# Designing a nanobody against a bacterial DUF4911 protein

The target is a bacterial DUF4911 domain-containing protein.

Target sequence: METTKKYFHVDHRDISYIKFIIEAYEGLAVMTTVDRGRGVVEMNIAPGCENEVDLILQDLKKDLLIEPVNQF

Starting nanobody, numbered sequentially along the chain: QVQLVETGGGLVQAGGSLRLSCAASGNTFEIDDYGWFRQAPGKQRELVAAILEDGSERYADSVKGRFTISRDNTKGSVYLQMNSLKPEDTAVYYCAAQEIDESDSSRFYWGRGTQVTVSS

The two are predicted to dock like this:
């Protein structure tokens, strides 16, 4: 079963915080920085965890810039 | 290897204050971020506050203006000052640390937790 890859544009100052939150829940997802200066990150989501990760991201978007990116 | 030990929990009346301490030991120089999480009975563990490597502080909406996270790099300690406590703040509070290497791989360390009980 392959992981789901999603890409996001975030404020570069928020990268560590978002990674901290997402990866605090072992086995859900791994966030990797693609371009730190531009704030582009890759989210590798474990199979079957897409909805839970989406709920976490929806909550974070209330206060943070998190926008899907089509390139990559 | 990093060990985290929380202290300072206890029973307090609503409106009161507590200060939680997290002592980090081991290879703590590699730690990037520290945070406090909490888990109330029947609820999922949630972020309370984080202090990042650049010194910036982040807070859950439910605690903004009431809680303050801080860090003493010389002692390797992280603190959570909790003011204006409410019964809803009752939970086990966990200290967490994240180490991120150059390849963006991370490792988490967790303390055993300390109980905070806020009576009405």
């Amino acid at each position: 079963m392959e992981t789901t890859k999603k890409y996001f544009h975030v404020d570069h100052r928020d990268i560590s915080y978002i990674k901290f939150i997402i990866e605090a829940y072992e086995g859900l997802a791994v966030m990797t920085t693609v371009d730190r200066g531009r704030g582009v990150v890759e989210m590798n989501i474990a199979p079957g965890c897409e909805n839970e990760v989406d709920l976490i991201l929806q909550d974070l978007k209330k206060d943070l810039l998190i926008e899907p990116v089509n390139q990559f | 290897q990093v060990q985290l030990v929380e202290t300072g929990g206890g029973l307090v009346q609503a409106g009161g204050s507590l200060r939680l301490s997290c002592a980090a030991s081991g290879n703590t120089f590699e730690i990037d971020d520290y945070g406090w999480f909490r888990q109330a009975p029947g609820k999922q563990r949630e972020l309370v506050a984080a202090i990042l490597e650049d010194g910036s502080e982040r807070y859950a909406d439910s605690v903004k203006g009431r809680f303050t996270i801080s860090r003493d790099n010389t002692k390797g300690s992280v603190y959570l000052q909790m003011n204006s406590l409410k019964p809803e703040d009752t939970a086990v509070y966990y200290c967490a640390a994240q180490e991120i290497d150059e390849s963006d791989s991370s490792r988490f360390y967790w303390g055993r937790g300390t109980q905070v009980t806020v009576s009405s």

Nothing here was measured: all structures and effects on binding are computed predictions.

## Trial 1: R58→Y

The mutation R58→Y, in the binder's CDR2, is predicted to improve binding greatly. Arginine forms a salt bridge with target D14, hydrogen-bonds to the backbone of target R13 and lies against target Y17. Tyrosine gives up the salt bridge and backbone bond, but hydrogen-bonds to D14 and still meets Y17. Its rigid ring may suit that aromatic neighbor better than a flexible chain does. This variant becomes the parent sequence.

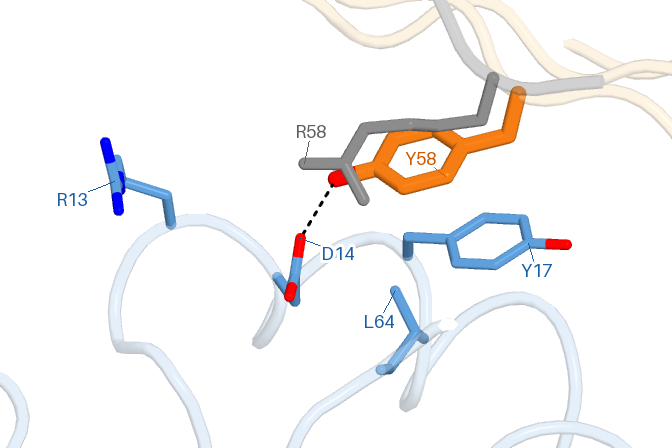
R58→Y beside target R13, D14, Y17 and L64, with the old side chain gray, the new one orange and target residues blue. Dashes in these pictures mark polar contacts in a single prediction; some don't hold up in repeat predictions, and the text doesn't count them.

## Trial 2: Y58→F

Y58→F gives a poorer predicted binder. Phenylalanine still rests on target Y17 but lacks the hydroxyl that bonds to target D14, which suggests that this bond contributes. Y58 stays.

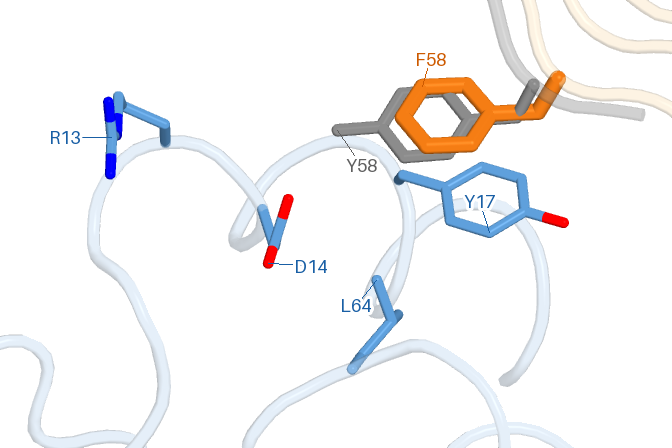
Y58→F with target R13, D14, Y17 and L64.

## Trial 3: Y58→W

Y58→W is strongly disfavored by the calculation. No reliable binding geometry emerges, so its contacts are unknown. The larger indole may not fit where tyrosine reaches both D14 and Y17 of the target.

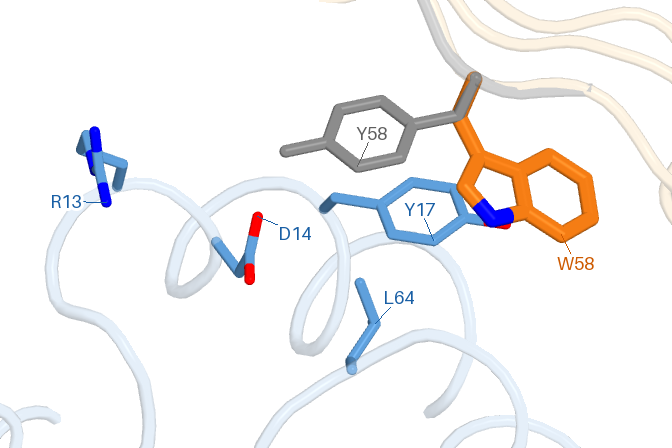
Y58→W laid onto the parent's pose, near target R13, D14, Y17 and L64.

## Trial 4: G35→R

G35→R, in CDR1, badly underperforms in silico. Glycine only grazes target F20, and the arginine variant cannot be placed with confidence. There may be no room here for a long, charged side chain, and G35 is kept.

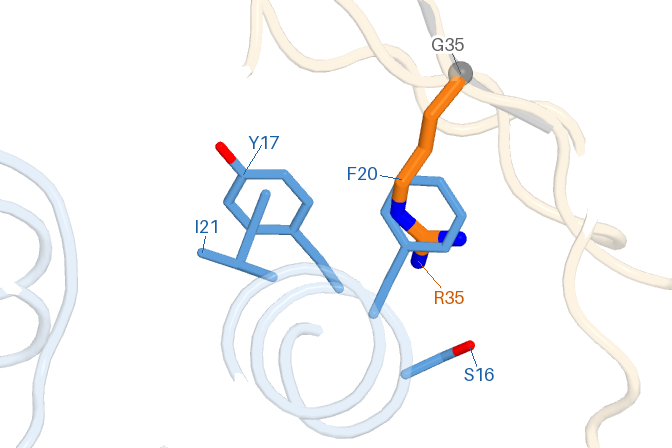
G35→R laid onto the parent's pose, near target S16, Y17, F20 and I21.

## Trial 5: G35→R/F108→Y

Together, G35→R/F108→Y are predicted to impair binding severely. In the parent sequence, F108 of CDR3 lies against target F20, E23 and A24; the variant has no dependable pose. Since G35→R alone behaves similarly, we learn only that the added hydroxyl at 108 does not rescue it.

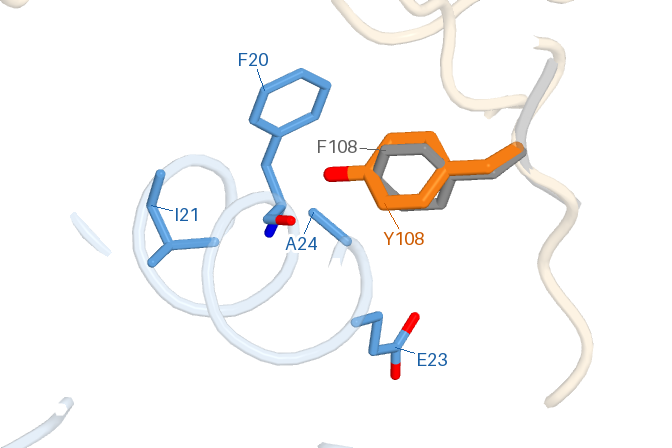
F108→Y laid onto the parent's pose, near target F20, I21, E23 and A24.

## Trial 6: G35→Y

With G35→Y, the nanobody is a far poorer predicted binder. Its placement is again uncertain. An uncharged ring fares as badly as arginine, pointing to bulk beside target F20 as the likely problem.

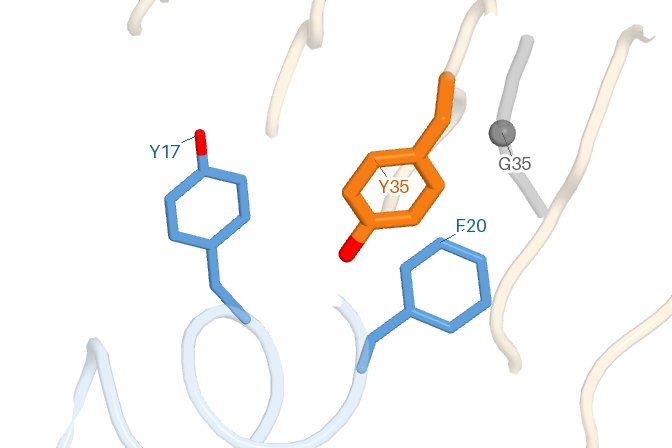
G35→Y with target Y17 and F20.

## Trial 7: D33→V/G35→N

The CDR1 pair D33→V/G35→N is heavily disfavored by the calculation and yields no trustworthy pose. Binder D33 had hydrogen-bonded to target S16 and touched target F20. A valine side chain cannot form that bond, and even asparagine may crowd position 35, but the two effects cannot be separated. Neither mutation is kept.

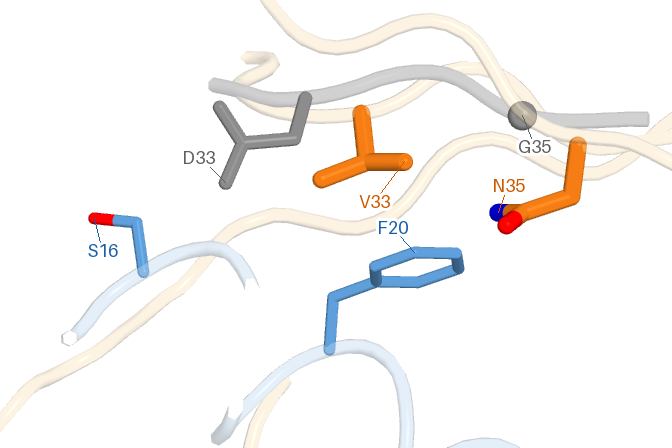
D33→V/G35→N with target S16 and F20.

## Trial 8: Y34→M/R107→V

Y34→M/R107→V outperforms the parent sequence in silico. Position 34, in CDR1, only brushes target F20 with either side chain, and position 107, in CDR3, makes no lasting target contact before or after. The contacts do not explain the gain, and neither mutation can be credited alone. Both are carried forward.

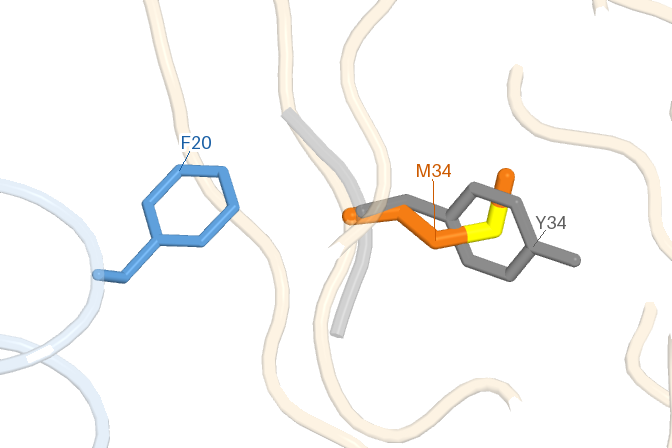
Y34→M with target F20.

## Trial 9: E99→T

E99→T, in CDR3, leaves predicted binding about the same. Neither glutamate nor threonine steadily engages the target, so the charge here seems to matter little. The parent sequence keeps E99.

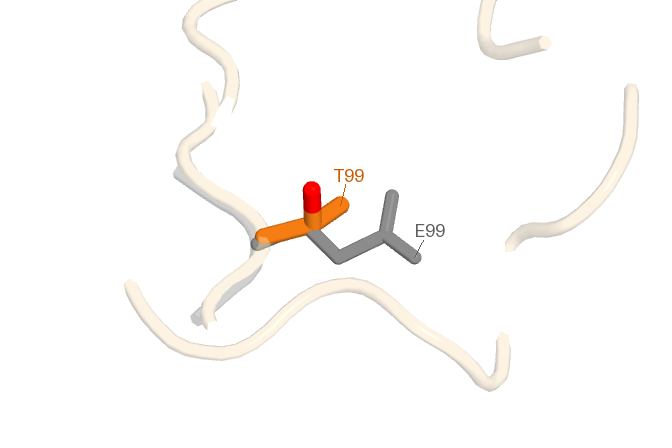
E99→T, with no target residue close enough to draw.

## Trial 10: A96→K

A96→K, in CDR3, is predicted to impair binding sharply. Alanine scarcely reaches target F20, whereas lysine presses against it and hydrogen-bonds to its backbone. Binder F37 also gains contact with target I21, and binder D104 a salt bridge with target R36.

However, binder Q98 loses its hydrogen bond to target E23, and D104 loses its backbone bond to target K19 and its packing on target T32. The long side chain probably displaces CDR3, so the new contacts come at the expense of more useful ones. A96 stays.

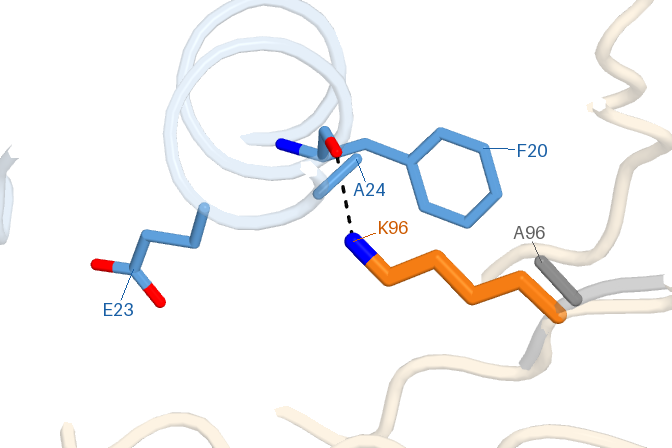
A96→K with target F20, E23 and A24.

## Trial 11: M34→Y/F108→M

M34→Y/F108→M makes a much poorer predicted binder and is dropped. Position 34 still only skims target F20. Methionine at 108 retains target F20 and A24 but no longer reaches E23.

Elsewhere, binder D33 leaves target F20 while binder A96 settles against it. Binder Q98 trades its bond to target E23 for one to the target's S16 backbone, and binder R45 gains a bond to the target's A24 backbone. Losing the F108 ring is a plausible cause, though this trial does not isolate it.

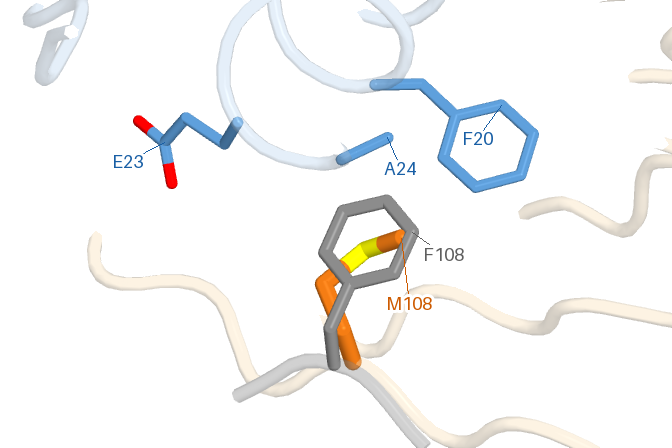
F108→M with target F20, E23 and A24.

## Trial 12: S106→D

S106→D, in CDR3, is strongly disfavored by the calculation. Serine hydrogen-bonds to target E23, while the aspartate variant finds no well-defined pose. Replacing a hydroxyl donor with a negative charge probably repels that glutamate.

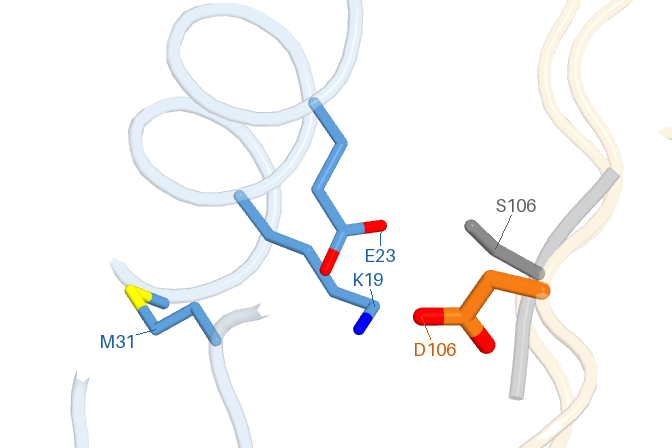
S106→D laid onto the parent's pose, near target K19, E23 and M31.

## Trial 13: L52→M

L52→M, in CDR2, is predicted to improve binding. Leucine contacts target Y17, whereas the longer, more flexible methionine spreads across target S16, Y17 and F20. This broader packing appears to outweigh the hydrogen bonds lost between binder D33 and target S16, and between binder D104 and the side chain of target T33. M52 joins the parent sequence.

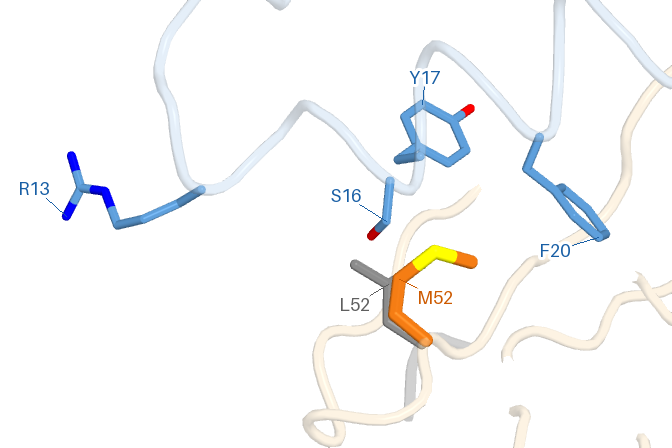
L52→M with target R13, S16, Y17 and F20.

## Trial 14: S106→Q

S106→Q underperforms in silico by a wide margin. Glutamine touches target E23 without making serine's hydrogen bond, and binder D104 slips off target T32. Since glutamine is neutral, repulsion cannot explain both substitutions at 106. The site seems to need a short, well-placed donor, and S106 stays.

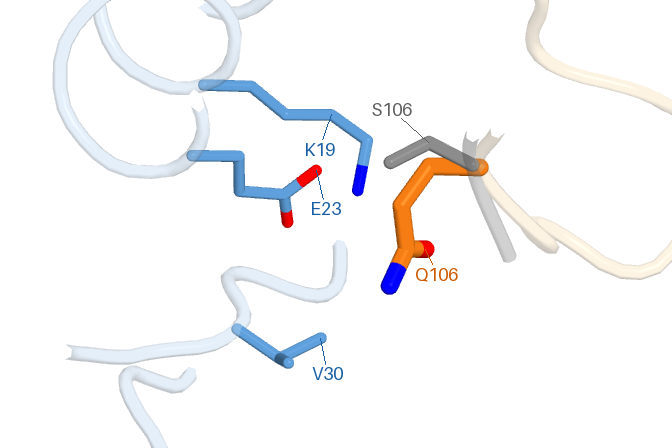
S106→Q with target K19, E23 and V30.

## Trial 15: F108→I

F108→I produces a far poorer predicted binder. Isoleucine meets the same target residues as phenylalanine: F20, E23 and A24. Binder F37 and A96 even gain packing on target I21 and F20, respectively. Yet binder Q98 again switches from target E23 to the S16 backbone, and binder D104 loses target T32. The flat ring may hold CDR3 in an arrangement that aliphatic side chains cannot support. F108 is retained.

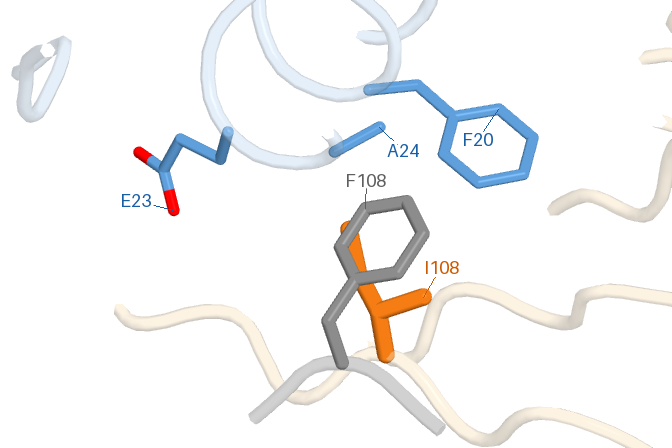
F108→I with target F20, E23 and A24.

## Trial 16: M34→Y/E99→T

M34→Y/E99→T roughly matches the parent sequence in silico and is not adopted. Position 34 remains at the edge of target F20, and 99 still has no steady contact. Binder R45 loses its backbone bond to target Y25, and binder M52 its contact with F20, at no evident cost.

Because E99→T alone was neutral, methionine and tyrosine look nearly interchangeable at 34. That points indirectly to R107→V for the gain in trial 8, and to F108→M for the loss in trial 11.

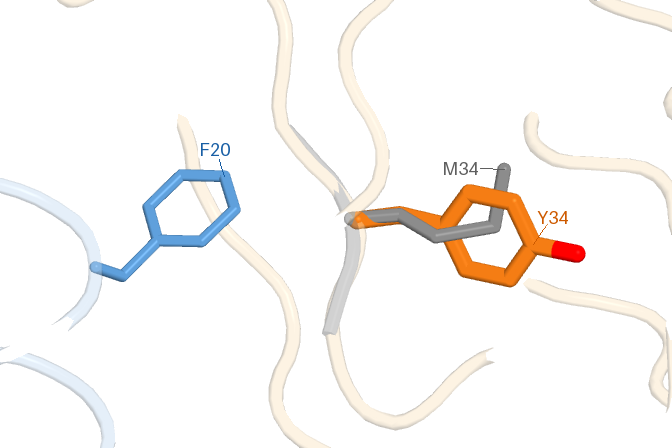
M34→Y with target F20.

## Trial 17: G35→I

G35→I is predicted to impair binding greatly and is discarded. Where glycine sat lightly beside target F20, isoleucine leaves no convincing bound arrangement. Charged, aromatic, polar and aliphatic replacements have all fared badly, asparagine only as part of a pair, so lack of space is the simplest inference.

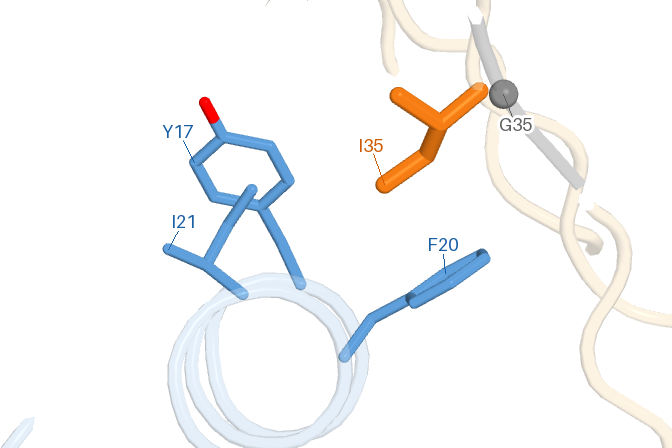
G35→I with target Y17, F20 and I21.

## What this target wants from a binder

The best design carries Y34→M/L52→M/R58→Y/R107→V. It is a far better predicted binder than the starting nanobody, with a confidently modelled interface.

Final sequence: QVQLVETGGGLVQAGGSLRLSCAASGNTFEIDDMGWFRQAPGKQRELVAAIMEDGSEYYADSVKGRFTISRDNTKGSVYLQMNSLKPEDTAVYYCAAQEIDESDSSVFYWGRGTQVTVSS

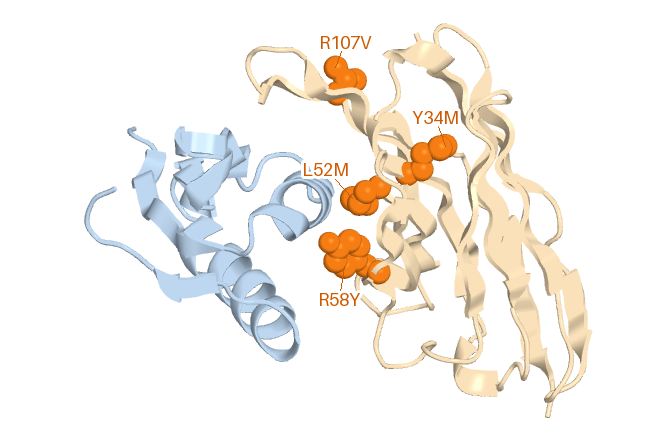
The final complex, with the target pale blue, the binder pale orange and side chains that differ from the start as orange spheres.

The predictions favor a largely hydrophobic surface over the target's helical face of Y17, F20, I21 and A24. Binder framework residues F37, L47 and W110 supply it, together with A50, M52, Y58 and F108. Tyrosine is preferred at 58, where it offers a ring to target Y17 and a hydroxyl to target D14. Methionine is preferred over leucine at 52, and phenylalanine over aliphatic side chains at 108.

Around this patch, the favored design keeps hydrogen bonds from binder Q98 and the small S106 to target E23, and from binder D104 to target K19 and the T33 backbone. Binder positions 34 and 99 appear more tolerant, and valine at 107 may help for reasons the contacts do not reveal.

The calculations argue against replacing the binder's G35, putting a long charged side chain at 96, swapping S106 for an acidic or longer residue, or giving up Y58 or the ring of F108.